Q: The target is a Flavobacteriaceae protein, the sensor of an ECF-type sigma factor: MNINKYIATLGLLLFLTVASFAQDRPDREKIKALKVAFITERLDLSSKEAQLFWPIYNEHESNMEDIRVKEWSQVRYKIKKANTLSEQEADDLLGLYTSLEKEKQDSYKRLFNKLKNVLSSKKTLLLIQSEDDFKRKLMQMYRQKQRNN

The starting design is a 94-residue minibinder: GKSAYDQIEEVYKAQFKHNMNYQQVVAYIKKNFPEEDAELLLGYFTEDTFNKNQALLAKFASGDGDDDDDLDEDFDYSEIDDIYLLAVYVLGQD

A model of the two together, with the target as the first chain:
């Protein structure tokens, strides 16, 4: 009898879907909120600037996140084993590598082109500086937390 | 269903929660993920990445003397993975 099997299978699939949504509220959303506050303060973004800036920046960051995961999980792993690849596999991997580098470059090009209509060039340079500054801030917060524990 | 990003975050959280060395990270990945996923995760969690991250933490630990401003402003934070920083921050919340 296959009807109970279909019902159980459908229930499992629905459960897995709901669990996947629950797992999409990770601690990285907390980090993103901290980054929003940090960049807004560092660039002294007005309310109008922030409304225009954040959709542009968030699209760029989302694209970079996707590219970085592909690069780490698909390219770096295989490059370490380059001696085991056929010439065709090596050529395909080189194509993937160069395509991902182009995607990164294109994402930054789009970001800076769109920001020309939103931020001064000085604020855009402060944005570039703020990427490393935010990482430093997180490490400082980590160290302070460790001292208080 | 977990995304690759979620899987990477899960491994970092386990690494820092249990203070794993590299061999323990590799064993955790092999034990807790299907073989295909584990291979991809090991492509991300390389020994080189582990050693770079440990050297970074050791540098911050050595600067934990009498001076609260001991973080090196000249340090190039661009080499730190965003997901690694997330795991470090999450551990700091405990």
């Amino acid at each position: 009898m296959n009807i109970n099997k279909y019902i159980a299978t459908l229930g499992l699939l629905l459960f897995l879907t709901v669990a996947s949504f629950a797992q999409d509220r990770p601690d990285r959303e907390k980090i993103k909120a901290l980054k929003v506050a940090f960049i807004t303060e560092r660039l002294d973004l007005s309310s109008k600037e922030a409304q225009l800036f954040w959709p542009i920046y968030n699209e760029h960051e989302s694209n970079m996140e996707d590219i970085r995961v592909k690069e780490w999980s698909q390219v770096r792993y295989k490059i370490k084993k380059a001696n085991t690849l056929s010439e065709q596999e090596a050529d395909d991997l080189l194509g993937l590598y160069t395509s991902l580098e182009k995607e990164k470059q294109d994402s930054y090009k789009r970001l800076f082109n769109k920001l020309k209509n939103v931020l001064s060039s000085k604020k855009t340079l402060l944005l570039i500086q703020s990427e490393d500054d935010f990482k430093r801030k997180l490490m400082q917060m980590y160290r302070q937390k460790q001292r208080n524990n | 269903g977990k995304s690759a990003y979620d899987q990477i975050e899960e491994v970092y959280k386990a690494q820092f929660k249990h203070n794993m060395n590299y061999q323990q990270v590799v064993a955790y990945i092999k034990k807790n993920f299907p073989e295909e996923d584990a291979e991809l995760l090991l492509g991300y969690f390389t020994e080189d990445t582990f050693n770079k991250n440990q050297a970074l933490l050791a540098k911050f630990a050595s600067g934990d003397g009498d001076d609260d401003d001991d973080l090196d402003e000249d340090f190039d934070y661009s080499e730190i993975d965003d997901i690694y920083l997330l795991a470090v921050y999450v551990l700091g919340q405990d």

What is the site like?

A: It is mostly helical, with the target's hydrophobic I31, V69, W72, L138, M139 and Y142 among charged residues such as D27, R28 and K135. All structures and outcomes here are computed, and none is confirmed by experiment.

Q: The first candidate is E9A/F60D. What do those residues touch, and what happens?

A: Binder E9 forms a salt bridge with target R28 near the like-charged D27, while F60 rests on target M139 and makes a backbone hydrogen bond to R143. The pair is predicted to diminish binding. A9 has no steady partner, and D60 contacts target R143. Losing either the bridge or the aromatic packing could be responsible.

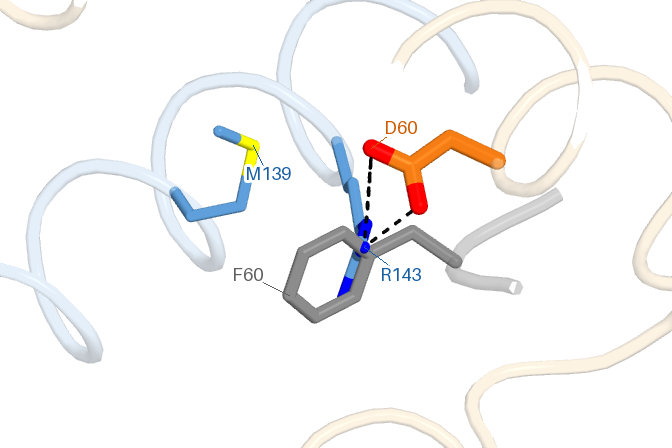
F60D beside target M139 and R143, with the old side chain gray, the new one orange and target residues blue. In every panel, a dashed line is a polar contact in that particular model; the text counts only contacts that most of the models share.

Q: What about G43A?

A: This helix 3 glycine only grazes target W72, R76 and Y77. The score hardly moves, so the baseline stays. Alanine meets target Y77, apparently adding little.

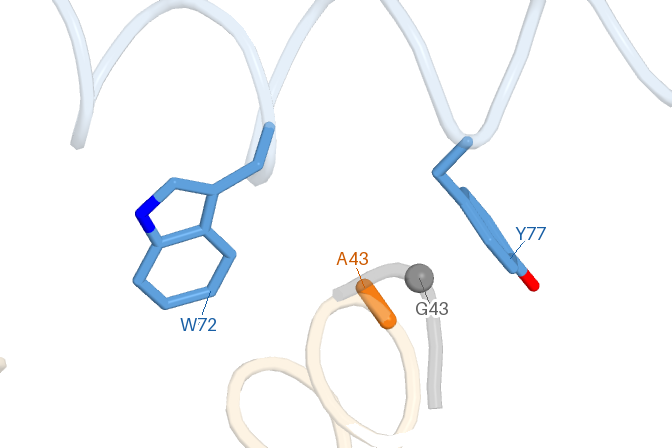
G43A with target W72 and Y77.

Q: And G43P, at the same lightly touching glycine?

A: That is disfavored by the calculation. Proline also reaches target Y77, so the cost probably lies in its ring disturbing the helix.

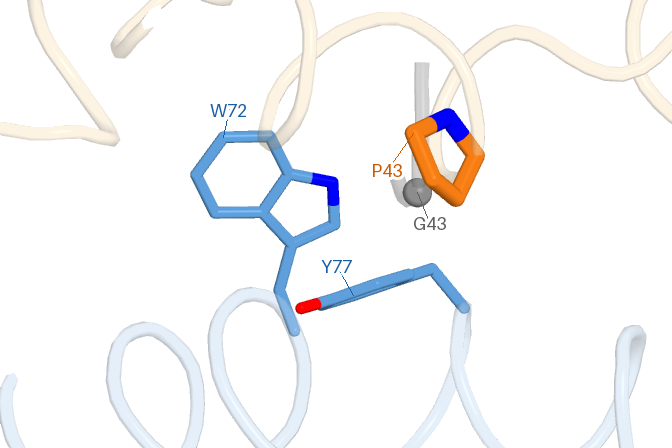
G43P with target W72 and Y77.

Q: How does Y77W fare in the binder's loop?

A: The tyrosine lies against target D132, K135 and R136. Predicted affinity is about the same, and the change is left behind. Tryptophan keeps those partners and adds target M139 and a backbone hydrogen bond to K135, without evident benefit.

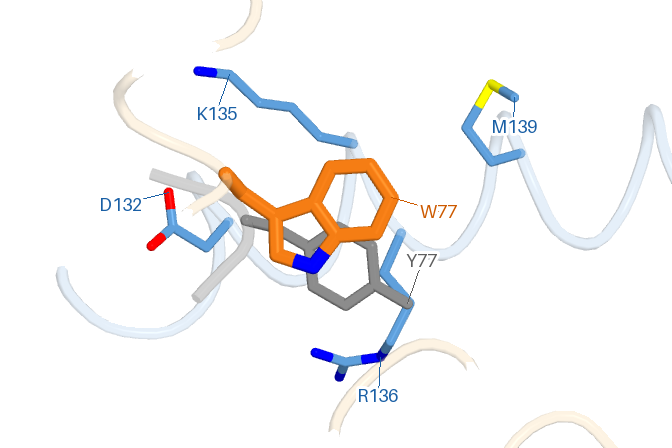
Y77W among target D132, K135, R136 and M139.

Q: What does T46E do?

A: Binder T46 leans on target K80. The candidate is level with the baseline and is not kept. Glutamate forms a salt bridge with that lysine, perhaps only repaying the cost of shedding water.

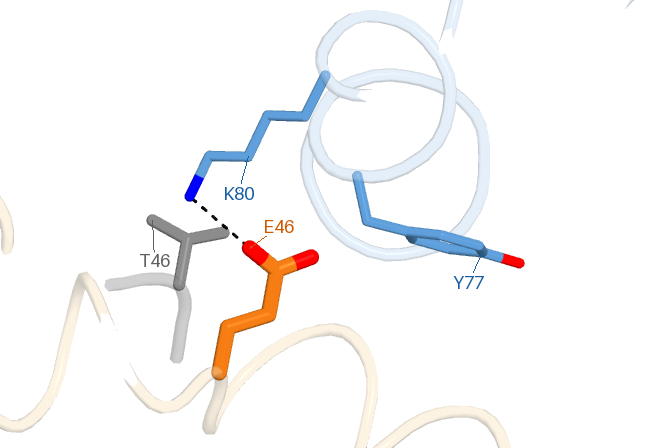
T46E near target Y77 and K80.

Q: And Y5I/L40N?

A: Binder Y5 covers target R28, E65 and V69, and L40 touches target S73. The calculation has no clear preference, so neither stays. I5 adds target W72 to the old contacts, while N40 merely brushes target Y77. A gain and a loss may cancel.

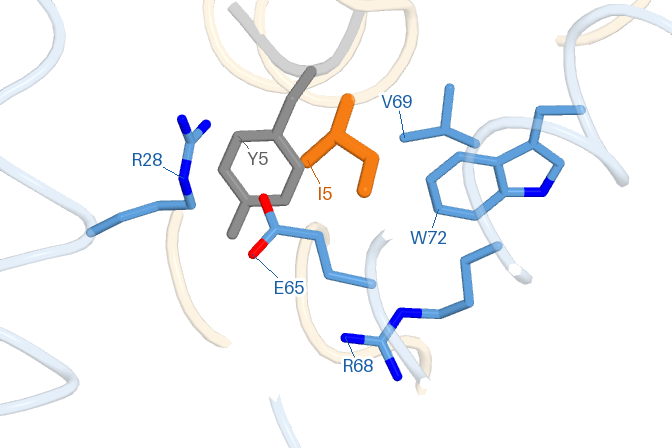
Y5I with target R28, E65, R68, V69 and W72.

Q: What comes of G63E/Y77F/G92I/D94N?

A: Of these, only binder Y77 is well engaged, on target D132, K135 and R136; the glycines skim the target and D94 has no steady partner. The set is expected to enhance affinity and becomes the baseline. I92 packs against target M141 and Y142, F77 trades target D132 for M139, and both make backbone hydrogen bonds to the target, at K145 and K135 respectively. E63 and N94 make little contact. Added hydrophobic packing is a plausible cause, though no change is isolated.

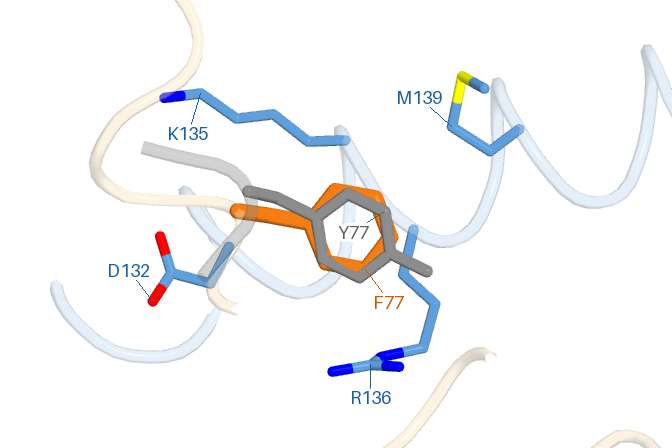
Y77F among target D132, K135, R136 and M139.

Q: How does S3E/E63F/D68E/E73I compare?

A: Binder S3, D68 and E73 lightly touch target R28, R143 and R136 respectively, and E63 is free. The candidate is inferior by the score. F63 engages target R143 and E68 meets target Q140, while E3 and I73 hold nothing steadily. Binder D72 and D81 lose hydrogen bonds to target R136 and W72, which might outweigh the gains.

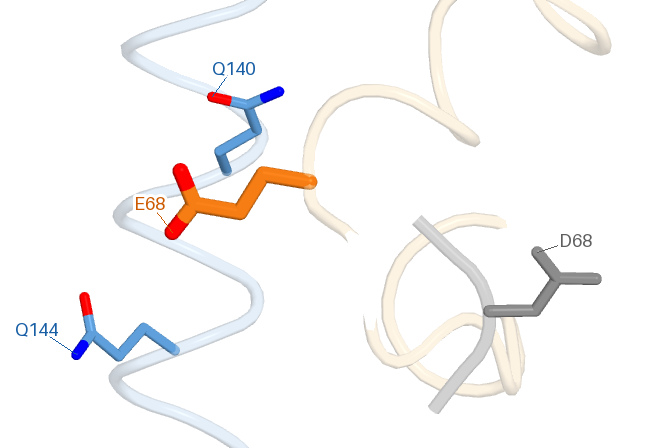
D68E near target Q140 and Q144, with the old binder laid onto the new pose.

Q: What about L40K/G43P/F77Y/S78D?

A: Binder L40 sits on target S73, and F77 on target K135, R136 and M139; the other two make only glancing contact. The set is predicted to diminish binding sharply. No reliable arrangement emerges, so new contacts cannot be read. G43P is a suspect, having been disfavored alone, but the others may contribute.

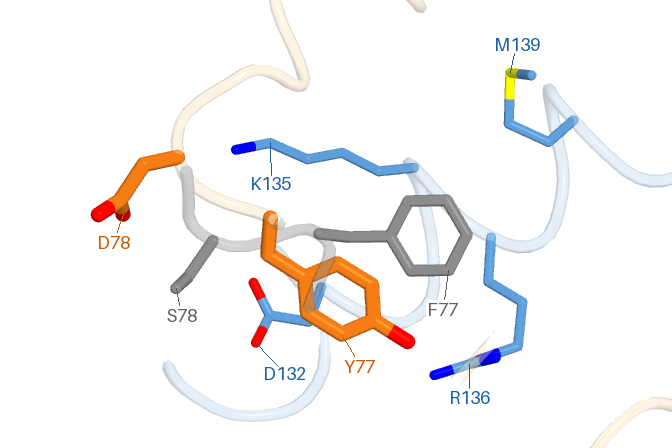
F77Y/S78D laid onto the earlier design's pose, beside target D132, K135, R136 and M139.

Q: And L85D, in helix 6?

A: The leucine nestles against target K135 and L138. Replacing it is expected to reduce affinity. Aspartate touches both, but burying a charge beside L138 is probably costly, even with a lysine nearby.

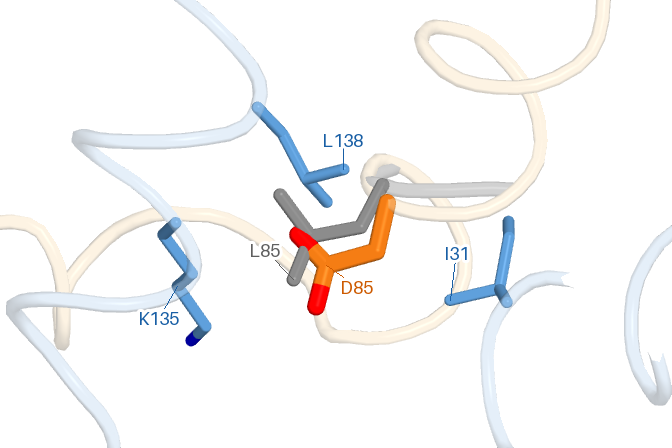
L85D with target I31, K135 and L138.

Q: What happens with G43A/V90I?

A: Binder G43 just reaches target W72, S73 and Y77, and V90 grazes target D27. The pair is favored by the calculation and carried forward. A43 now presses on target Y77 and I90 on target D27, while binder A4, I8 and L40 gain contact with target W72. Since G43A alone was neutral on an earlier baseline, V90I or the combination may tighten the fit.

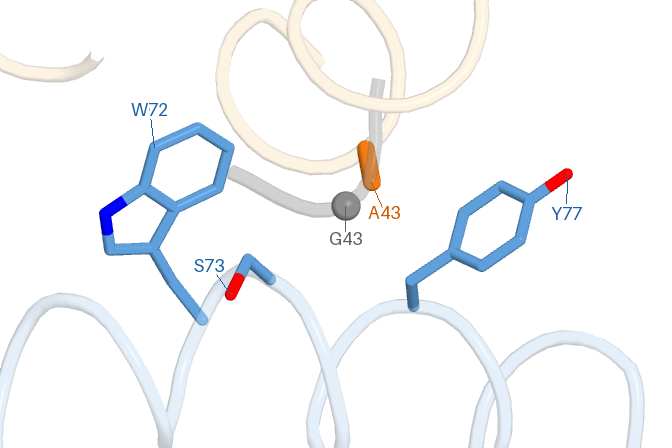
G43A with target W72, S73 and Y77.

Q: How about E9R/L85V?

A: Binder E9 contacts target P26 and D27, hydrogen bonding to the latter's backbone, and L85 lies on target K135 and L138. This candidate is far inferior by the score, with no trustworthy placement on the target. Arginine might be repelled by target R28, and the shorter valine might leave a gap; their effects cannot be separated.

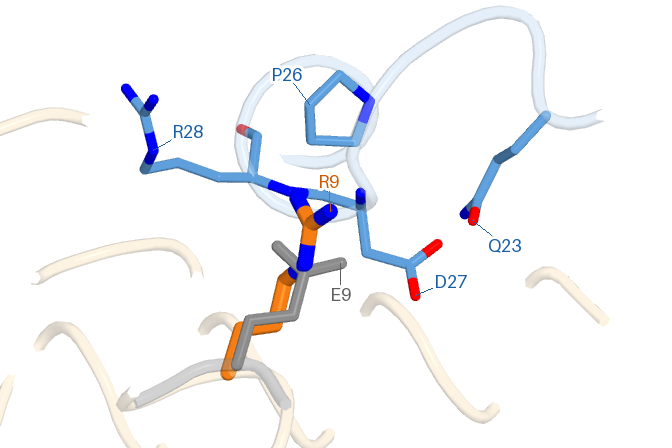
E9R laid onto the earlier design's pose, near target Q23, P26, D27 and R28.

Q: What does D68N do?

A: The aspartate only brushes target Q140 and R143. Predicted binding is essentially unchanged, so D68 stays. Asparagine finds no steady partner, and a new salt bridge from binder D67 to target R147 brings no apparent net gain.

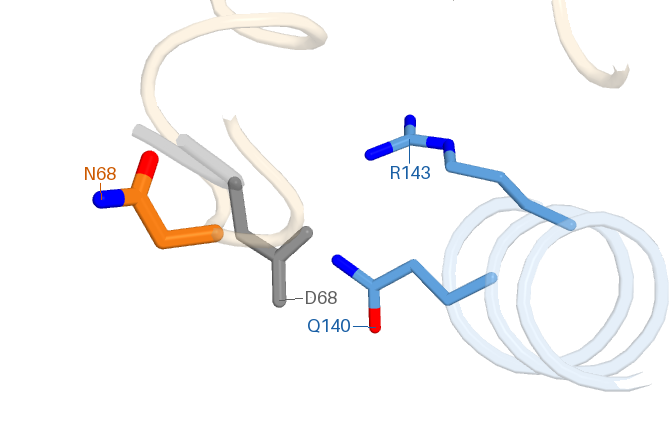
D68N near target Q140 and R143.

Q: And Y84Q?

A: This helix 6 tyrosine has no lasting target contact. The change is predicted to boost binding and joins the baseline. Glutamine has no partner either, but binder F60 and V88 gain packing on target Y142 as other contacts drop away. The effect seems indirect, and the contacts do not clearly explain it.

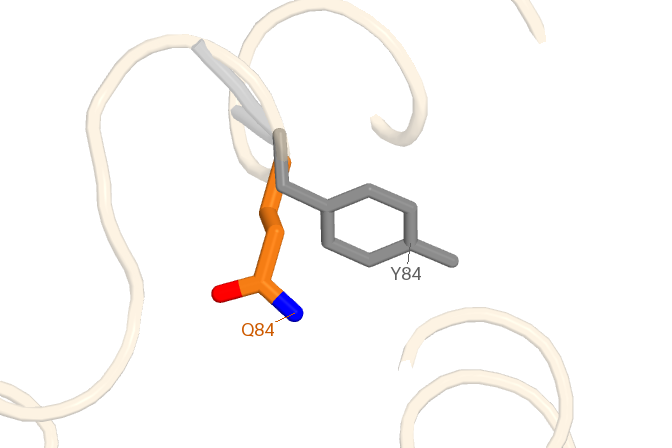
Y84Q, with no target residue close enough to draw.

Q: What about F60P?

A: The phenylalanine spans target M139 and Y142. Its replacement is disfavored by the calculation. Proline scarcely reaches target R143 and Q146, so lost aromatic packing and strain in helix 4 are both plausible causes.

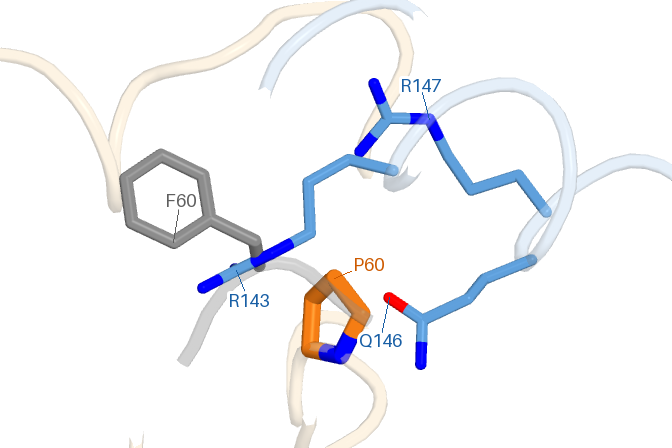
F60P near target R143, Q146 and R147, with the old binder laid onto the new pose.

Q: And A4P?

A: The alanine sits against target V69 and W72. Expected affinity holds steady, and A4 remains. Proline keeps both contacts, probably tolerated because the start of a helix does not need its backbone amide hydrogen.

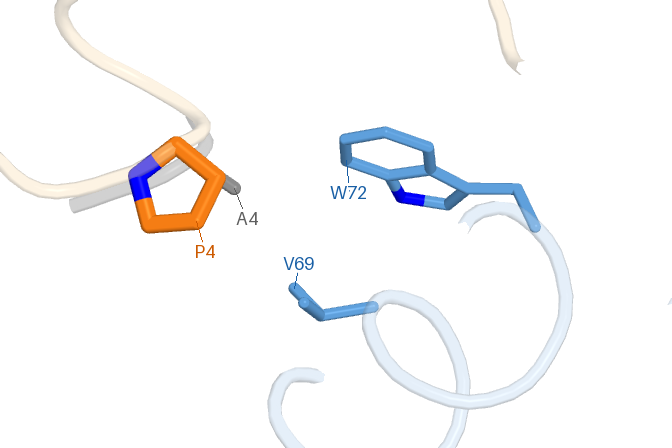
A4P with target V69 and W72.

Q: Which design is best overall?

A: The one carrying G43A/G63E/Y77F/Y84Q/V90I/G92I/D94N, which is far superior to the start by the score and has a confidently predicted interface: GKSAYDQIEEVYKAQFKHNMNYQQVVAYIKKNFPEEDAELLLAYFTEDTFNKNQALLAKFASEDGDDDDDLDEDFDFSEIDDIQLLAVYILIQN

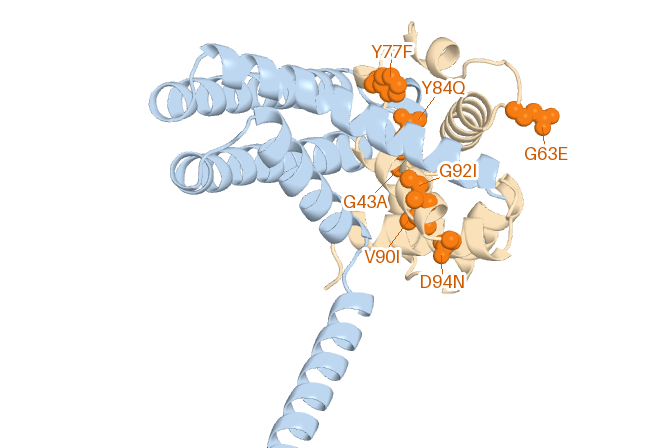
The final complex, with the target pale blue, the binder pale orange and side chains that differ from the start as orange spheres.

Q: What does this target want from a binder?

A: The predictions favor hydrophobic packing edged with charge. In binder helix 6, L85, V88 and I92 cover the target's K135 to Y142 stretch, joined by aromatic F60 and F77, while L86, Y89 and I90 cover the target's D27 to L34. Binder A4, I8 and Y44 gather on target W72, and a small alanine at 43 fits against target Y77. Acidic binder D6 and D82 pair with target R28 and R68, and E9 hydrogen bonds to the target backbone. Many of these roles rest on modelled contacts alone.

The predictions disfavor aspartate at binder position 85 and proline at 43 or 60. Replacing E9 also looks risky, though it was only changed alongside other residues, and an extra peripheral salt bridge need not improve predicted binding.